User: The target is a DUF6378 domain-containing protein: MTRSKILSTARSYITRDRQADHGDAEDNFSRIAGYWSLHTGTTLTSTDVAVMMALLKVARIKQNPQHVDNWVDGAGYFACGGEIANK

The starting minibinder is: LLMFLAAADSAELKVLLMPDSLTPEENMASFEKFEAFGYEMIENELKKNPGDPEAEEMAAEARRKLEATREKLIRAISQ

Predicted structure:
């Protein structure tokens, strides 16, 4: 799979459901951050969640760098995190 | 569609990052909040993509991952 196909697949995941301009990712990640803040005893943000999700995919890439889904998913999480952080 | 993945990933991270300070019961109760929210996210994402075969496939995979994560947690706290 080419870099172009990886990016187009990630773009499809984050824009296909007509929610690309909505705060759905921010809302969901904010709720996850709330659970995580209670769980860890530290204040986490929706952007922190996006980074943590991307880091999970990095860890899976370390285990199996040939599993392209992890590369696609990581790109998607970074895109969502970047959007949330720059609102 | 990414929210199908986030539903499963958030629950998996919860299990991977279990704090030693919680009892098995507290860990299970905490996980069940992520699990319930994960199923809510799956349902909401399906509603945004009605009749989409890819969305249905991703939902099924997310549900399988949630179930597998519950089993991992049960094994981890059964020691």
């Amino acid at each position: 799979m080419t870099r172009s196909k990886i990016l187009s697949t990630a773009r499809s995941y984050i824009t296909r459901d007509r929610q690309a301009d909505h705060g759905d990712a921010e809302d969901n990640f904010s709720r996850i951050a709330g659970y995580w803040s209670l769980h860890t005893g530290t204040t986490l943000t929706s952007t922190d969640v996006a980074v943590m999700m991307a880091l999970l995919k990095v860890a899976r890439i370390k285990q199996n760098p040939q599993h392209v889904d992890n590369w696609v998913d990581g790109a998607g999480y970074f895109a969502c995190g970047g959007e949330i952080a720059n609102k | 569609l990414l929210m199908f993945l986030a539903a499963a990933d958030s629950a998996e991270l919860k299990v991977l990052l279990m704090p030693d300070s919680l009892t098995p019961e507290e860990n299970m109760a905490s996980f069940e909040k992520f699990e319930a929210f994960g199923y809510e996210m799956i349902e909401n994402e399906l509603k945004k993509n009605p009749g989409d075969p890819e969305a249905e496939e991703m939902a099924a995979e997310a549900r399988r991952k949630l179930e597998a994560t519950r089993e991992k947690l049960i094994r981890a706290i059964s020691q």

Advisor: All structures and binding changes here are computational predictions, not observations.

User: In round one, is Ser30Gln+Phe37Ile+Lys48His predicted to give the target a stronger partner? Binder Ser30 grazes target His39, Phe37 lies against target Asn28, Arg31, Ile32 and Tyr35, and Lys48 pairs with target Asp24.

Advisor: No, a far weaker one is predicted, with no reliable pose. Losing the broad aromatic contact may hurt, but these edits cannot be separated.

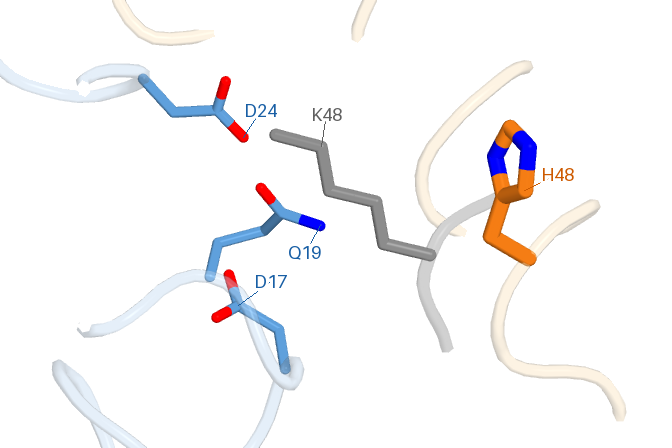
Lys48His overlaid on the earlier pose near target Asp17, Gln19 and Asp24, with old side chains gray, new ones orange and target residues blue. These views use one predicted model apiece and draw its polar contacts as dashes; only those that persist from model to model count as bonds in the text.

User: Does Glu12Asn+Lys14Ile+Leu17Ile tighten or loosen the modelled complex? Glu12 pairs with target Arg60, Lys14 and Leu17 touch target Trp36, and Lys14 also meets His39.

Advisor: It loosens the modelled complex greatly. Both isoleucines reach target His39, but neutral Asn12 forfeits the salt bridge, and hydrogen bonds to target Tyr13 and Tyr77 disappear, suggesting a less secure first helix.

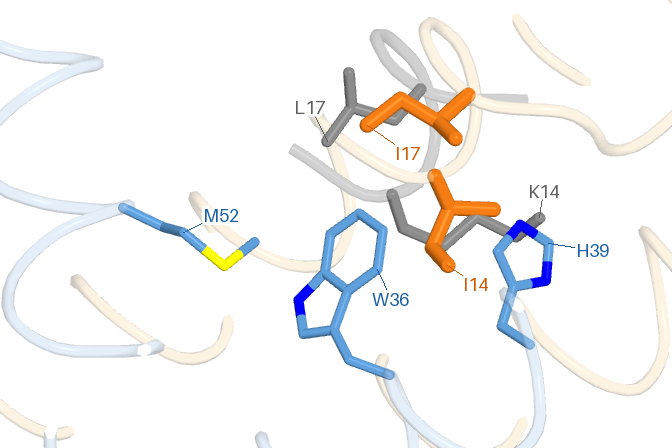
Leu17Ile and Lys14Ile beside target Trp36, His39 and Met52.

User: Predict the consequence of Asp9Tyr+Pro19Asn+Lys48Tyr for engagement. Asp9 bonds to target Lys57, Arg60 and Tyr77, Pro19 touches target His39, and Lys48 pairs with target Asp24.

Advisor: Much weaker engagement is expected, with no dependable pose. Replacing a small acid between two positive charges with a bulky ring is one plausible cause.

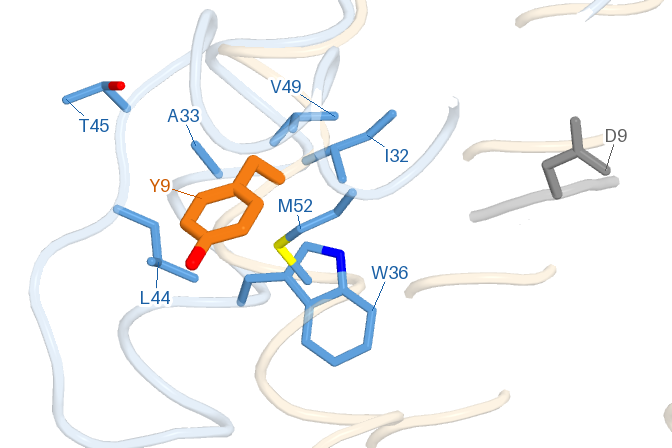
Asp9Tyr overlaid on the earlier pose near target Ile32, Trp36 and Met52.

User: Might the Ala6Val+Lys14Arg+Phe34Arg variant be expected to bind more poorly? Ala6 has a backbone hydrogen bond with target Tyr77, Lys14 touches target Trp36 and His39, and Phe34 meets target Tyr35 and Trp36.

Advisor: Yes, far poorer binding is expected, and the placement is uncertain. Crowding at position 6 or charge at 34 could contribute.

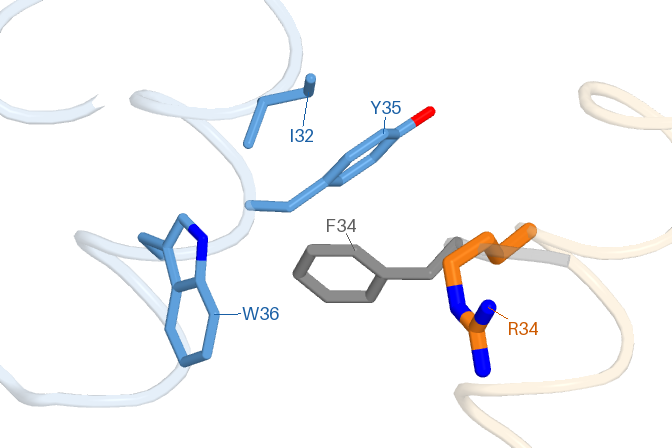
Phe34Arg overlaid on the earlier pose beside target Ile32, Tyr35 and Trp36.

User: How does Leu1Met affect the computed favourability of binding? Leu1 rests on target Tyr13 and Arg16, with backbone hydrogen bonds to Tyr13 and Asp17.

Advisor: Predicted favourability drops sharply, and no trustworthy pose emerges. The contacts do not explain so large an effect from so mild an edit.

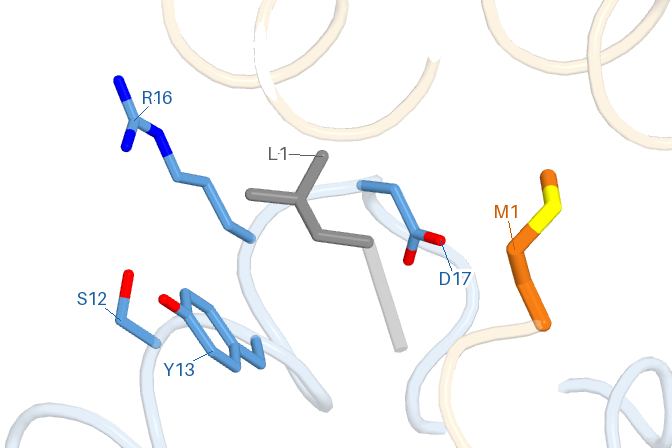
Leu1Met overlaid on the earlier pose near target Tyr13, Arg16 and Asp17.

User: Is Lys14Phe predicted to make a stronger partner? Lys14 lies against target Trp36 and His39.

Advisor: Yes, a stronger one is predicted, and it becomes the current lead. Phe14 keeps both contacts and adds a backbone hydrogen bond to His39, while binder Ser10 gains target Trp36 and Met53. A phenyl ring probably suits these aromatic neighbours better than a flexible, charged chain.

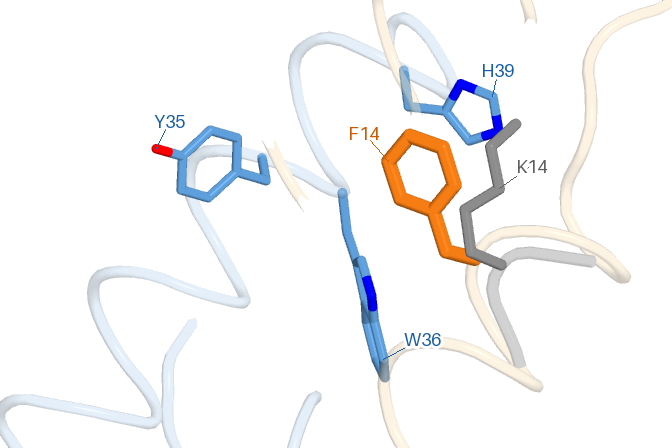
Lys14Phe beside target Tyr35, Trp36 and His39.

User: Does Lys48Glu tighten or loosen the modelled complex? In the current lead, Lys48 touches target Asp17 and Ala20 and pairs with Asp24.

Advisor: The modelled complex loosens greatly, leaving no reliable pose. The two target aspartates probably repel the new acid.

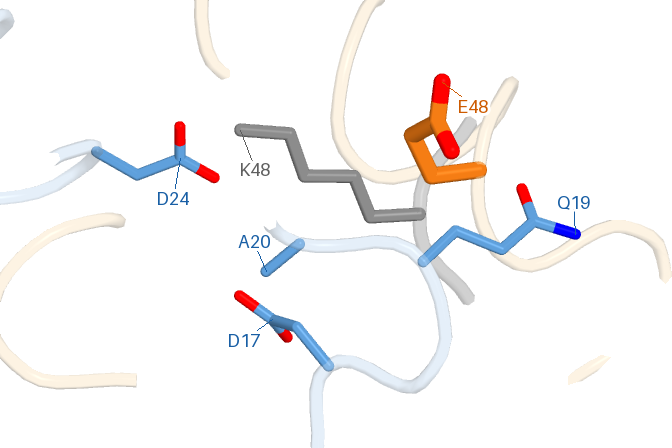
Lys48Glu overlaid on the earlier pose near target Asp17 and Asp24.

User: What is Phe14Trp+Lys48Ala+Glu54Asp predicted to do to engagement? Phe14 touches target Trp36 and His39, while Lys48 and Glu54 pair with target Asp24 and Arg16, respectively.

Advisor: It is expected to weaken it greatly, and the pose is unresolved. Tryptophan may be too large, or the shorter side chains may lose useful reach.

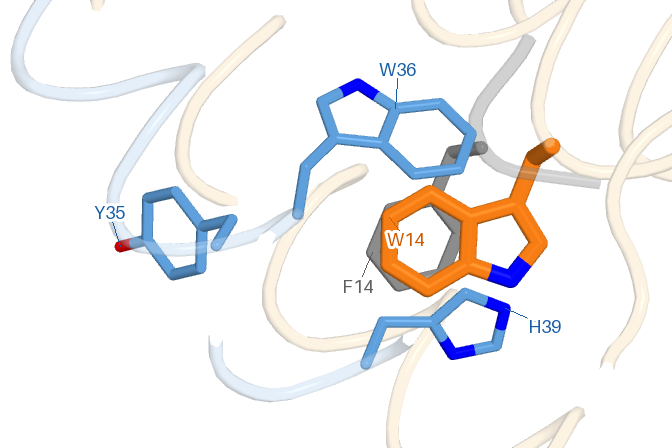
Phe14Trp beside target Tyr35, Trp36 and His39.

User: Would Leu13Val+Phe34Leu be expected to bind more poorly? Leu13 meets target Trp36, Met52, Met53 and Leu56, and Phe34 meets target Ile32, Tyr35 and Trp36.

Advisor: No, it is predicted to bind better, and both edits join the current lead. Val13 gives up only Met53, Leu34 retains just Tyr35, and binder Lys33 regains Tyr35. Smaller hydrophobic groups may seat more comfortably, though the contacts alone do not explain the gain.

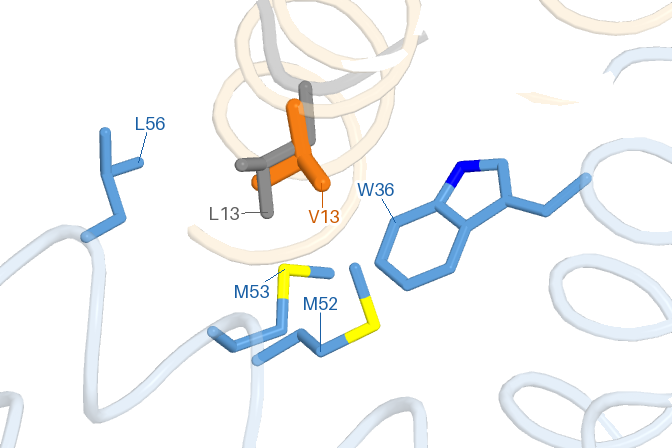
Leu13Val among target Trp36, Met52, Met53 and Leu56.

User: How does Met3Arg+Glu54Arg affect computed favourability? Met3 lies against target Ala25, Asn28 and Phe29, and Glu54 pairs with target Arg16.

Advisor: It falls steeply in the prediction. Arg3 turns to target Asp21 and Asp24, and Arg54 hydrogen-bonds to target Tyr13, but binder Leu1 and Ala6 lose backbone hydrogen bonds. The new polar contacts apparently cannot replace the original packing and bonding.

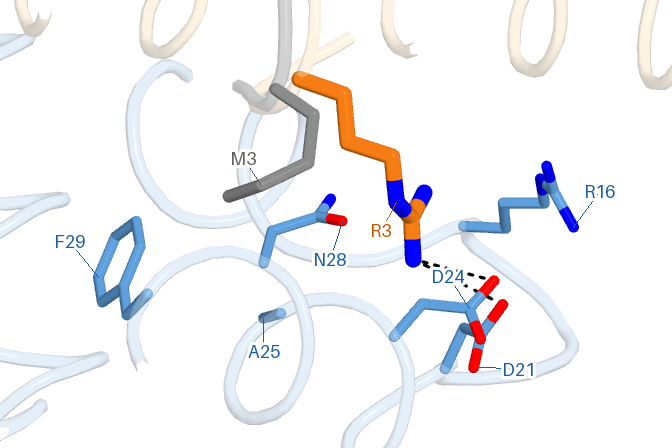
Met3Arg near target Asp21, Asp24, Ala25 and Phe29.

User: Is Leu5Ile+Asp20Ser+Ala76Arg expected to make a stronger partner? Leu5 brushes target Tyr13, Asp73 and Tyr77, and the other two make no lasting contact.

Advisor: No, a roughly equivalent one is predicted, so the current lead stays. Ile5 settles against Tyr13 and Asp73, perhaps offsetting hydrogen bonds lost at binder Leu1 and Ala6. Ser20 and Arg76 stay off the interface.

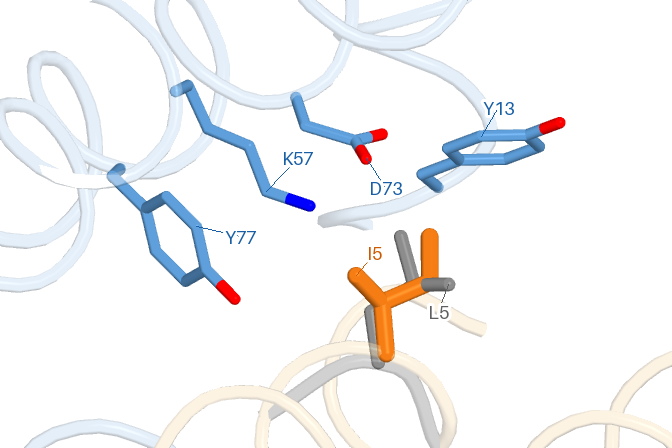
Leu5Ile near target Tyr13, Asp73 and Tyr77.

User: Does Ala6Trp+Leu22Tyr+Phe37Gln tighten or loosen the modelled complex? Ala6 bonds to target Tyr77, Leu22 touches target His39, and Phe37 covers target Asn28, Arg31, Ile32 and Tyr35.

Advisor: A much looser complex is predicted, with no credible pose. Enlarging Ala6 and removing Phe37 are again suspects, though neither is isolated.

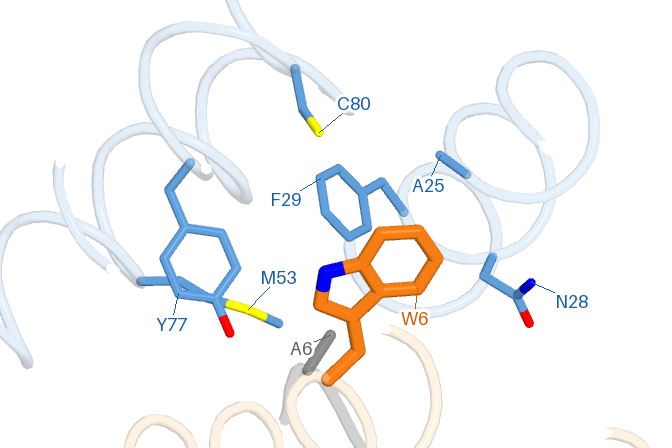
Ala6Trp overlaid on the earlier pose near target Phe29, Met53 and Tyr77.

User: Predict how Met18Thr+Lys48Ile+Asn49Tyr changes engagement. Met18 touches target His39, Lys48 pairs with target Asp24 and bonds to the Arg18 and Gln19 backbone, and Asn49 hydrogen-bonds to target Asp17.

Advisor: Stronger engagement is expected, and all three enter the current lead. Thr18 and binder Ser30 hydrogen-bond to target His39, and binder Pro19 reaches target Thr40. Ile48 rests on target Arg16, which Tyr49 only skims. The bonds to His39 may help, and the Asp24 salt bridge appears dispensable here.

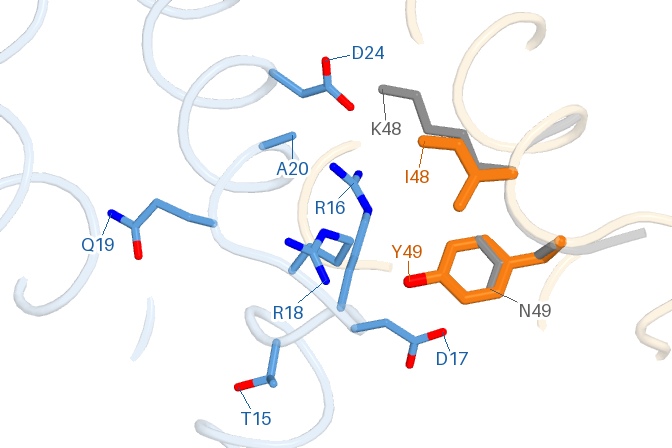
Lys48Ile and Asn49Tyr near target Arg16, Asp17 and Asp24.

User: Might Val13Tyr+Asn27Leu be expected to bind more poorly? Val13 sits among target Trp36, Met52 and Leu56, and Asn27 grazes target His39.

Advisor: Yes, much poorer binding is expected. Binder Tyr13 keeps those neighbours and bonds to the Met52 backbone, while Leu27 still only grazes His39. Binder Pro19 leaves target Thr40 and Leu22 leaves His39, so the larger ring may displace that loop.

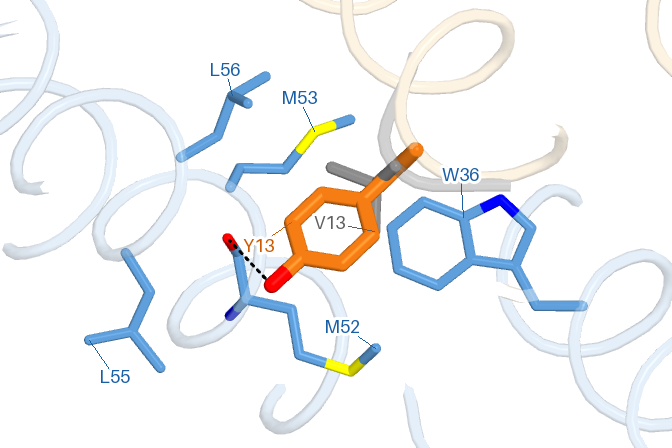
Val13Tyr among target Trp36, Met52 and Leu56.

User: How does Leu17Gln+Thr18Ala+Tyr49His affect computed favourability? Leu17 meets target Trp36, Thr40 and Met52, Thr18 bonds to target His39, and Tyr49 skims target Thr15 and Arg16.

Advisor: A steep fall is predicted, without a reliable pose. Putting an amide in a hydrophobic patch and removing the threonine hydroxyl could both be costly.

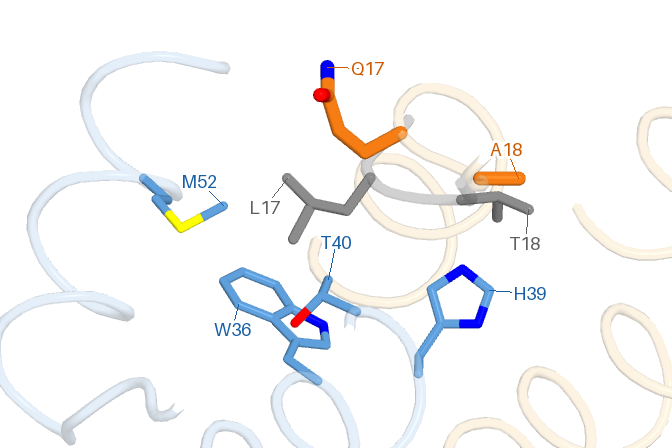
Leu17Gln and Thr18Ala near target Trp36, His39, Thr40 and Met52.

User: Is Leu34Lys+Ile48Gln predicted to make a stronger partner? Leu34 touches target Tyr35, and Ile48 touches target Arg16.

Advisor: No, a weaker one is predicted. Lys34 reaches target Ile32 and Tyr35, but Gln48 leaves Arg16 and merely brushes nearby residues. Nonpolar side chains may suit one or both sites better.

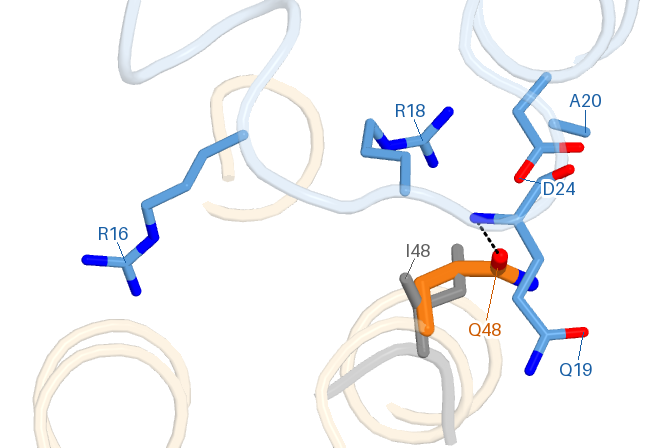
Ile48Gln near target Arg16, Gln19 and Asp24.

User: Does Pro19Leu tighten or loosen the modelled complex? Pro19 lies against target His39 and Thr40.

Advisor: It loosens the modelled complex. Leu19 makes no lasting contact, and binder Thr18 loses its hydrogen bond to target His39. Proline's rigidity probably holds this loop in position.

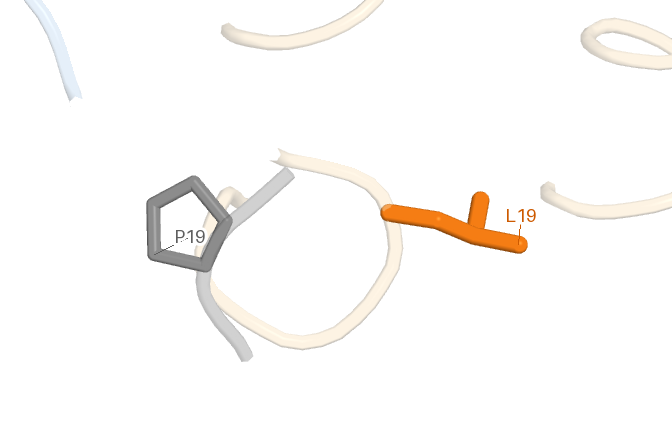
Pro19Leu, with the earlier binder overlaid on the new pose and no target residue near enough to draw.

User: Which design comes out best, and what does this target want?

Advisor: The best carries Leu13Val+Lys14Phe+Met18Thr+Phe34Leu+Lys48Ile+Asn49Tyr. It is predicted to bind far better than the start, with a confidently modelled interface: LLMFLAAADSAEVFVLLTPDSLTPEENMASFEKLEAFGYEMIENELKIYPGDPEAEEMAAEARRKLEATREKLIRAISQ

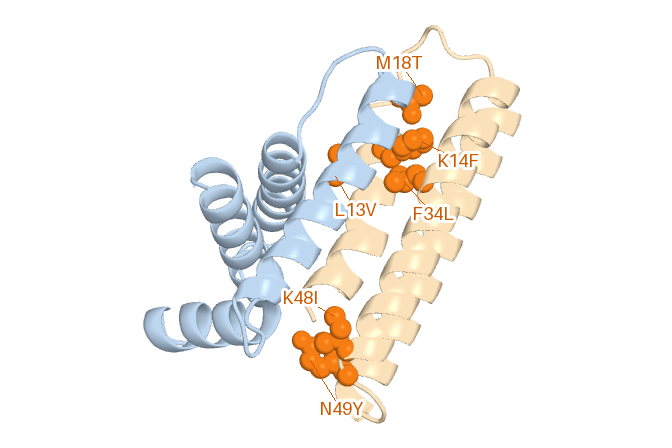
The final complex, with the target pale blue, the binder pale orange and altered side chains as orange spheres.

The predictions favor a hydrophobic first helix around target Trp36, Met52 and Leu56, with compact Val13, aromatic Phe14 and Leu17. Binder Asp9 and Glu12 supply acids for target Arg60, and Asp9 also reaches Lys57. Near the binder's tip, Leu1 and Leu2 grip target Tyr13, Met3 covers target Phe29, and small Ala6 meets target Tyr77.

Target His39 is served by hydroxyls at binder positions 18 and 30 and a rigid Pro19. On the second helix, the favored design places Leu34 and Phe37 against target Tyr35, and Ile48 against target Arg16.

The edits the predictions most clearly disfavor, each tried alone, are methionine at 1, leucine at 19 and glutamate at 48. Bulk at 6, 9 or 13, positive charge at 3 or 34, and loss of Phe37 also look unfavourable, though that evidence comes only from combined edits.